Ranking antibody variants against an Azospirillum protein

The target is the polymerase nucleotidyl transferase domain-containing protein from Azospirillum: MAVVDTRNDEKLQILLDRIVPALEPEAVYLFGSRARGDFDEDSDYDLLVIVPDDAPKERRSAVFAHAAKSGTGIPADIVPCRRSFFEANRNQVGTLSYKATHEGVRVYTI

The starting antibody Fv, with heavy chain (HC) and light chain (LC) each numbered sequentially: VH: QVQLVQSGAEVKKPGASVKVSCKASGYTFTYDAIHWVRQAPGQGLEWMGYIIMRNGRTKYNEKFKGKATMTSDTSASTAYMELSSLRSDDTAVYYCARQNIKFDLYLDYWGQGTTVTVSS VL: DIVMTQSPSTLSASVGDRVTITCKASQSVLKYLAWYQQKPGKAPKLLITDATTLQSGVPSRFSGSGSGTEFTLTISSLQPDDFATYFCQQDDESPYTFGQGTKLEIK

Structure prediction before any mutation:
């Protein structure tokens, strides 16, 4: 199993620099090929963004998350998720919360 | 270099309040969290909660809700924790510790601790 | 709350010994476990993150292993400077609980 070095991934750090101020998350998980280490240059970043349950509805929307990466040129799928939903589903097979937990890597946390 | 300097030791009577400060220096704030951890005499460490310096958002260990109130003064680079309605079992050393959110580091820098003694 | 249980509570060993401290979680915390060293009268010092990642400036005789519910901290050749109390902490799920500590005493 390959060890993915997310700390030195410049594109990922650019994305986090946009996402964190915009969504004010409690955690961000990278999943998909970039987390597994089987990606190529054109592979998307798949990010599950864990937000507080009391975050404003705007900050929990896919539209707002997409806007945060605008202008970076970095292909990414940014999915916001409430903390309570994440905790309830992180061990439920077939959910993104499960995929992020068991197949992904945490790349930002409080 | 990163440094967290806490306010000095406090001796209080039961029922009083105390406010502990934690001044951060040696780095530029982004989205750093300041955590509070207590250690009663001869005991282990207990996580109390955190405050995010930039926006004042807090998360509390349920055990300390109503006992502890965490605040920040971003312009002074200082976090505060107030303990109310002190009891003798609140006697402990209270640490602040930094989490640098950008680098996925746990509690990498700690203050020196503030001893709070509650005695009749 | 996730309960972190360390064993042993106290460990006596000689300089040069290999020592192992165990931390068990009441549910899986995946790899999200840190180890700290605390000397009397001092704040804890971070040794290891993510179960296995050694922090800068920490001697290479320290290593961590494990995932899920069982983790170990190993000191391959005990030195006099290693006399301290060691704590694990999980940071997978709030509240981010610590183990009760293991006091390492040098014979």

All structures and binding outcomes here are computational predictions, and none has been measured.

1. HC Asp104, in CDR-H3, only grazes target Arg7, Arg106 and Thr109. Does HC D104R weaken binding? Result: No, it greatly strengthens predicted binding, and the variant becomes the incumbent, the design that subsequent swaps build on. The arginine hydrogen-bonds to target Gln13 and the Val107 backbone and rests against Tyr108, while LC Asp50 gains a salt bridge to target Arg7. Its length and hydrogen-bond donors probably engage groups that aspartate cannot.

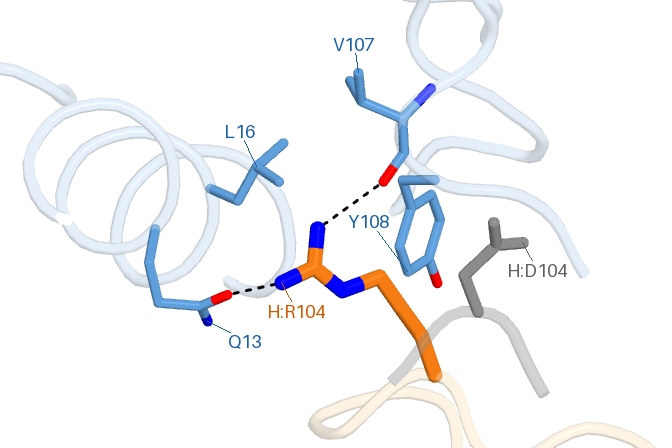
HC D104R, with the old binder laid onto the new pose, showing the old side chain in gray, the new in orange, and target Gln13, Leu16, Val107 and Tyr108 in blue. Dashes in these pictures mark polar contacts in a single prediction; the text counts only contacts that most of the models share.

2. HC Asn55, in CDR-H2, hydrogen-bonds to target Glu24. LC Tyr32, in CDR-L1, lies against target Arg106 and hydrogen-bonds to its backbone. Does combining HC N55D with LC Y32F enhance binding? Result: No, predicted binding falls sharply, and the incumbent stays. No reliable pose emerges. Aspartate may repel the target glutamate, and phenylalanine lacks a hydroxyl for bonding, but this round cannot separate the two effects.

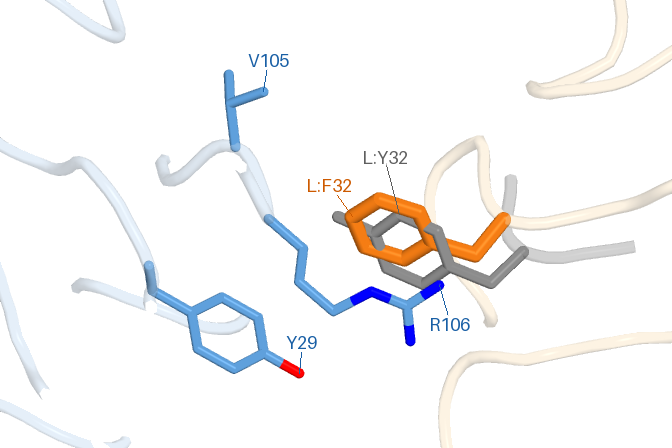
LC Y32F beside target Tyr29, Val105 and Arg106.

3. HC Ala33, in CDR-H1, brushes target Ile110, while HC Arg104 engages target Gln13, Val107 and Tyr108. If your budget covers only variants that improve binding, does HC A33I with HC R104D qualify? Result: It doesn't; computed binding goes far down, and neither swap is kept. The complex cannot be modelled with confidence. Undoing round 1 could account for much of the drop, leaving the effect of the bulkier isoleucine unknown.

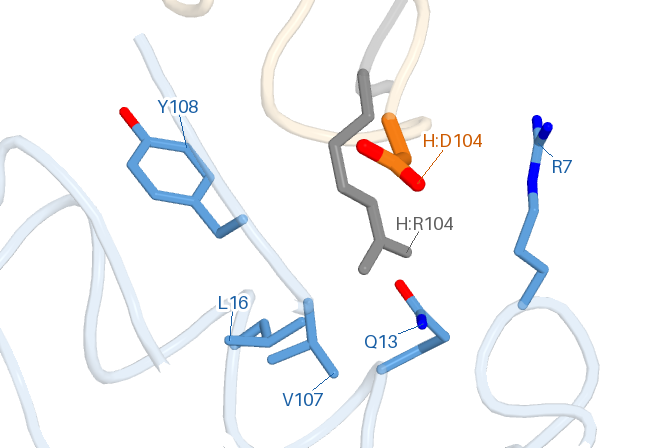
HC R104D among target Arg7, Gln13, Leu16, Val107 and Tyr108.

4. HC Tyr50, in CDR-H2, sits against target Ile110, and LC Tyr32 holds target Arg106. Does HC Y50K with LC Y32E raise, lower or preserve binding? Result: The pair lowers predicted binding severely and is set aside. There is no dependable pose to inspect. Trading two aromatic rings for charged side chains plausibly costs packing, though neither swap can be blamed individually.

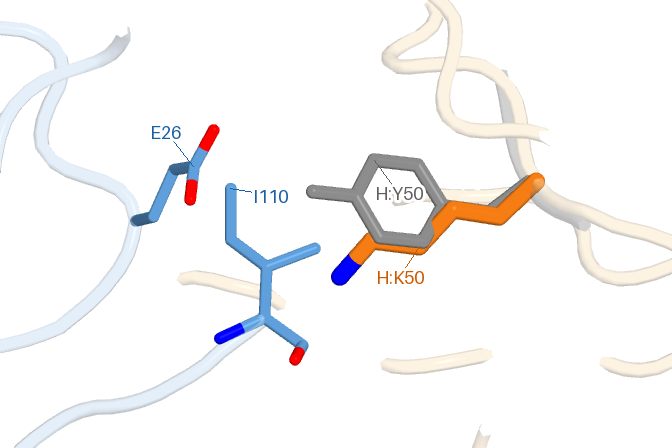
HC Y50K near target Glu26 and Ile110, with the variant laid onto the earlier design's pose.

5. HC Arg57, in CDR-H2, leans on target Pro52 and forms a salt bridge with target Asp54. Does HC R57L weaken binding? Result: Yes, the predicted loss is large, so the incumbent stands. The binder's placement becomes uncertain. Leucine could in principle pack against a proline, but it cannot pair with an aspartate, which makes the missing charge a likely cause.

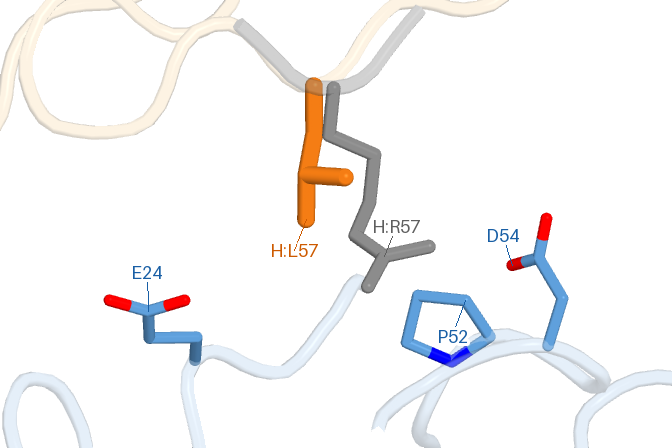
HC R57L with target Glu24, Pro52 and Asp54.

6. LC Thr52, in CDR-L2, has no consistent target contact, and LC Glu93, in CDR-L3, sits near the similarly charged target Glu87. Does LC T52S with LC E93I enhance binding? Result: No, it reduces modelled binding and is dropped. LC Ser52 remains unengaged, and LC Ile93 just reaches target Arg90. The HC Phe103 backbone gains a hydrogen bond to target Arg7, while HC Arg104 trades its bond with target Gln13 for one with Thr6 and approaches the positive Arg7. That rearrangement may outweigh any relief from removing the acid.

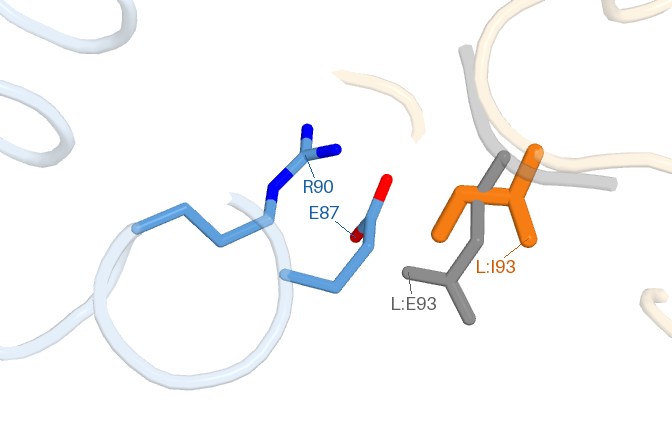
LC E93I beside target Glu87 and Arg90.

7. HC Arg57 still contacts target Pro52 and Asp54. With funds only for improved binders, does HC R57D qualify? Result: It doesn't; predicted binding drops steeply, and arginine stays. No trustworthy pose is found. An acid here would forfeit the salt bridge and probably repel target Asp54. Together with round 5, this suggests that the patch prefers a positive partner.

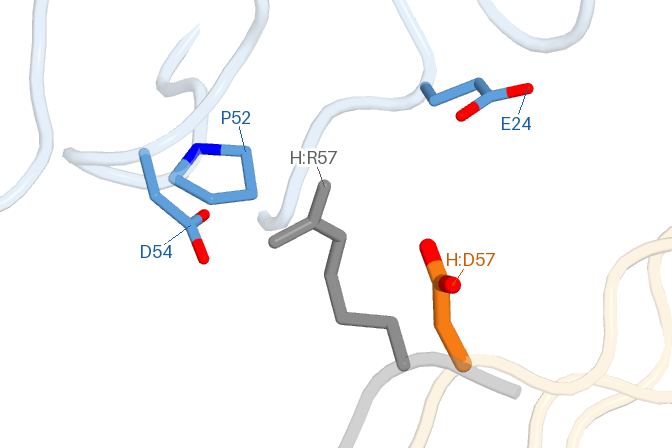
HC R57D with target Glu24, Pro52 and Asp54.

8. HC Arg54, in CDR-H2, skims target Pro21, and LC Leu30, in CDR-L1, rests on target Thr101. Does HC R54K with LC L30Q raise, lower or preserve binding? Result: The pair raises predicted binding, and both swaps enter the incumbent. HC Lys54 makes no lasting contact, LC Gln30 still rests on target Thr101, and HC Asn55 loses its bond to target Glu24. These contacts do not explain the gain, and neither swap can take sole credit.

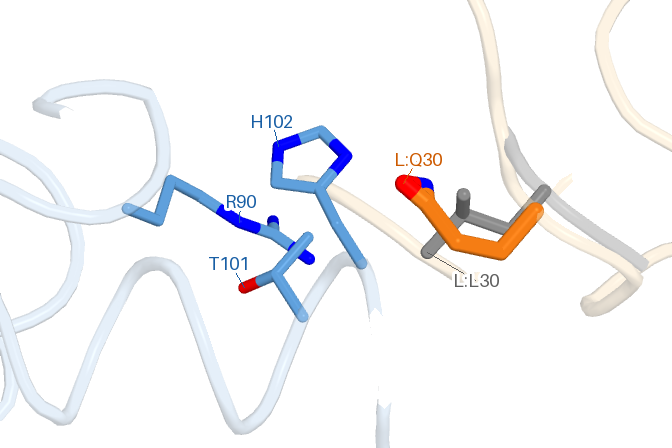
LC L30Q near target Arg90, Thr101 and His102.

9. HC Tyr50 presses against target Ile110. Does HC Y50F, which removes only the hydroxyl, weaken binding? Result: Yes, in the prediction it does, so tyrosine is retained. Phenylalanine keeps the Ile110 contact, while HC Arg104 gains packing with target Val107 and loses its bond to target Gln13. The hydroxyl may help seat the binder, although the local contacts show no clear reason.

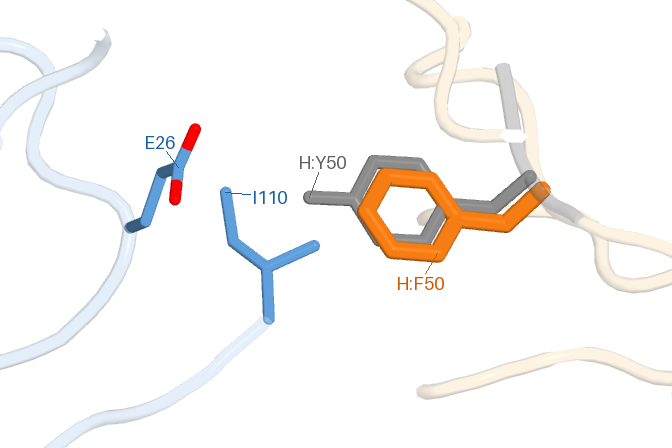
HC Y50F beside target Glu26 and Ile110.

10. The same HC Tyr50 meets target Ile110 with a flat ring, whereas isoleucine is shorter and branched. Does HC Y50I enhance binding? Result: No, it reduces computed binding, and the incumbent holds. Isoleucine still touches Ile110, but the binder shifts. HC Arg57 lets go of target Pro52 and Asp54, and HC Lys59 loses its salt bridge to target Glu26. New hydrogen bonds to the target backbone, from HC Arg57 to Glu24 and from HC Lys59 and LC Tyr96 to Ile110, apparently fail to compensate.

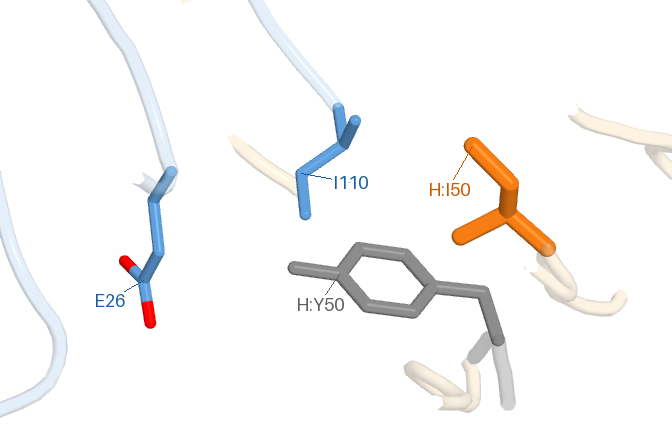
HC Y50I beside target Glu26 and Ile110.

11. HC Ile101, in CDR-H3, lies against target Tyr108. If you can afford only improvements, does HC I101L qualify? Result: It qualifies; predicted binding goes up, giving a new incumbent. Leucine packs against target Ile110 instead, and LC Asp50 gains a salt bridge to target Arg106. The two side chains are hydrophobic isomers, so the benefit probably comes from shape, with the branch point one carbon farther from the backbone.

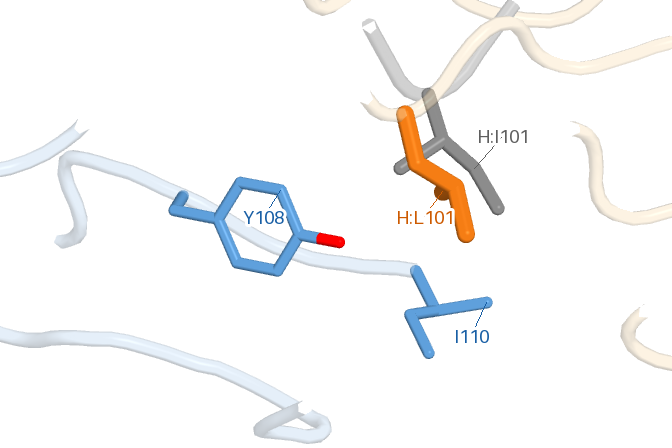
HC I101L with target Tyr108 and Ile110.

12. In this updated incumbent, HC Arg57 keeps its packing with target Pro52 and its salt bridge to target Asp54. Does HC R57L now raise, lower or preserve binding? Result: It lowers predicted binding, though less drastically than in round 5, and is not kept. Leucine makes only glancing contact with both residues, supporting the idea that this position needs arginine's reach and charge.

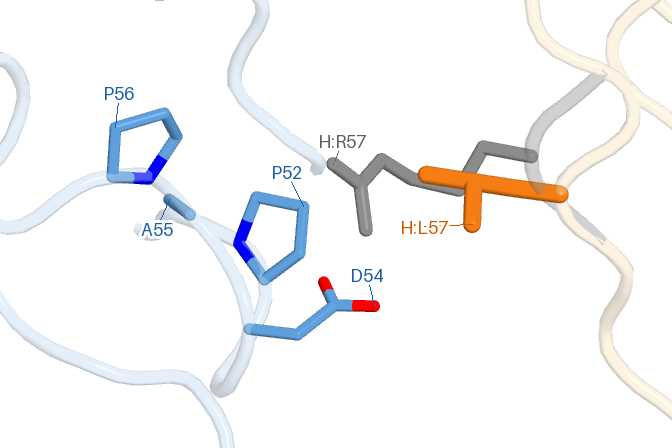
HC R57L near target Pro52, Asp54, Ala55 and Pro56.

13. HC Arg104 now hydrogen-bonds to target Gln13, packs against Leu16 and Tyr108, and forms a salt bridge with Asp17. LC Tyr96, in CDR-L3, lightly touches target Ile110. Does HC R104S with LC Y96T weaken binding? Result: Yes, modelled binding is much weaker, and the incumbent remains. Neither smaller residue keeps a stable contact, and the binder moves. LC Asp50 loses its bridge to target Arg106 and LC Thr53 releases target Arg7, although LC Thr49 bonds to Arg7 and HC Tyr31 meets target Pro21. Losing the arginine's contacts likely matters, but the swaps are not separated here.

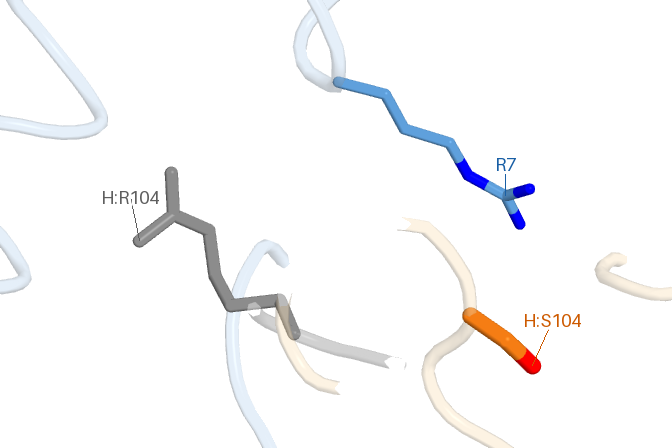
HC R104S near target Arg7, with the old binder laid onto the new pose.

14. HC Arg104 spans target Gln13, Leu16, Asp17 and Tyr108. Does HC R104D on its own enhance binding? Result: No, it greatly reduces expected binding and is rejected. In a shifted pose, aspartate forms a salt bridge with target Arg7, HC Phe103 packs against that arginine, and HC Tyr31 meets target Pro21 and Glu24. The links from LC Asp50 to target Arg106 and from LC Thr53 to target Arg7 disappear. One new charge pair seems a poor substitute for arginine's mix of polar and nonpolar contacts.

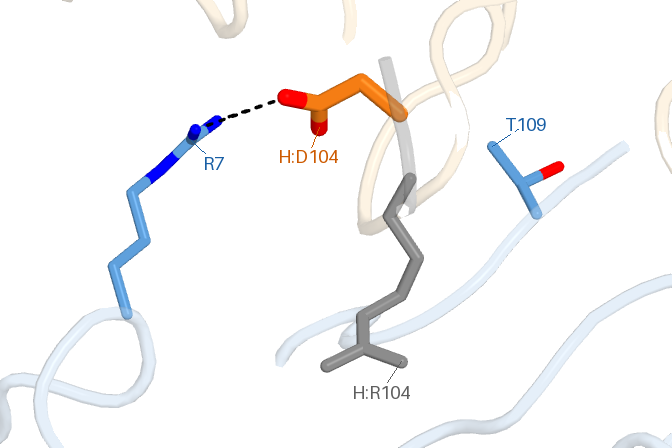
HC R104D near target Arg7 and Thr109, with the old binder laid onto the new pose.

15. LC Tyr32 nestles against target Tyr29 and Arg106 and hydrogen-bonds to the Arg106 backbone. On a budget reserved for better binders, does LC Y32F alone qualify? Result: It doesn't; predicted binding goes down sharply, so tyrosine stays. Phenylalanine still lies against Arg106 but loses the hydrogen bond and the Tyr29 packing. LC Asp50 and LC Thr53 also lose their links to target Arg106 and Arg7 respectively, while HC Leu101 gains contact with target Tyr108. The hydroxyl probably anchors this part of the light chain.

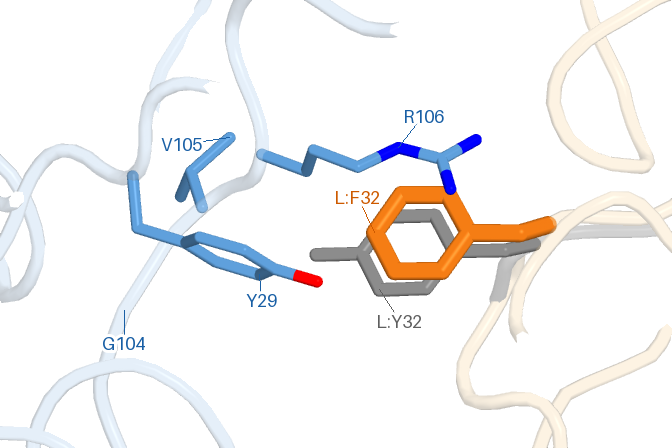
LC Y32F with target Tyr29, Gly104, Val105 and Arg106.

The best design carries HC R54K, I101L and D104R with LC L30Q, and is predicted to bind far better than the start: VH: QVQLVQSGAEVKKPGASVKVSCKASGYTFTYDAIHWVRQAPGQGLEWMGYIIMKNGRTKYNEKFKGKATMTSDTSASTAYMELSSLRSDDTAVYYCARQNLKFRLYLDYWGQGTTVTVSS VL: DIVMTQSPSTLSASVGDRVTITCKASQSVQKYLAWYQQKPGKAPKLLITDATTLQSGVPSRFSGSGSGTEFTLTISSLQPDDFATYFCQQDDESPYTFGQGTKLEIK

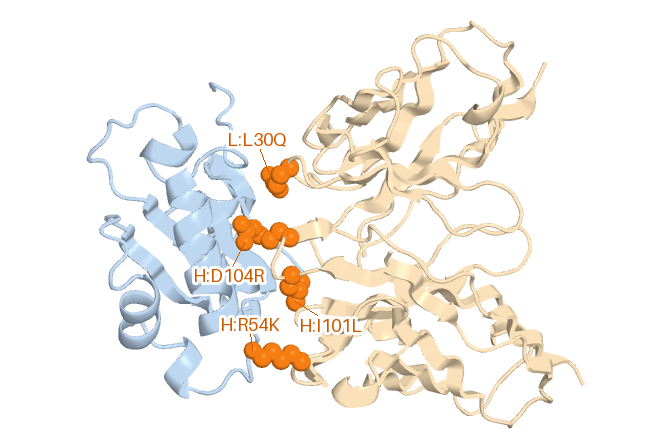
The final complex, with the target in pale blue, the binder in pale orange, and side chains that differ from the start as orange spheres.

For this target, the predictions favor arginine at HC 104, reaching target Gln13, Leu16, Asp17 and Tyr108, and another at HC 57, pairing with target Asp54. At LC 32 they favor tyrosine, whose hydroxyl appears to hold the backbone of target Arg106. Around target Ile110, they prefer tyrosine to phenylalanine or isoleucine at HC 50, and leucine to isoleucine at HC 101. HC Lys54 and LC Gln30 are supported only as a pair.

The final model also matches LC Asp50 and Asp91 with target Arg106, LC Asp92 with target Arg90, and HC Lys59 with target Glu26, though no swap tests these positions. The predictions argue against aspartate at HC 57 or 104, leucine at HC 57, and removing the hydroxyl from LC Tyr32 or HC Tyr50, however conservative that change looks.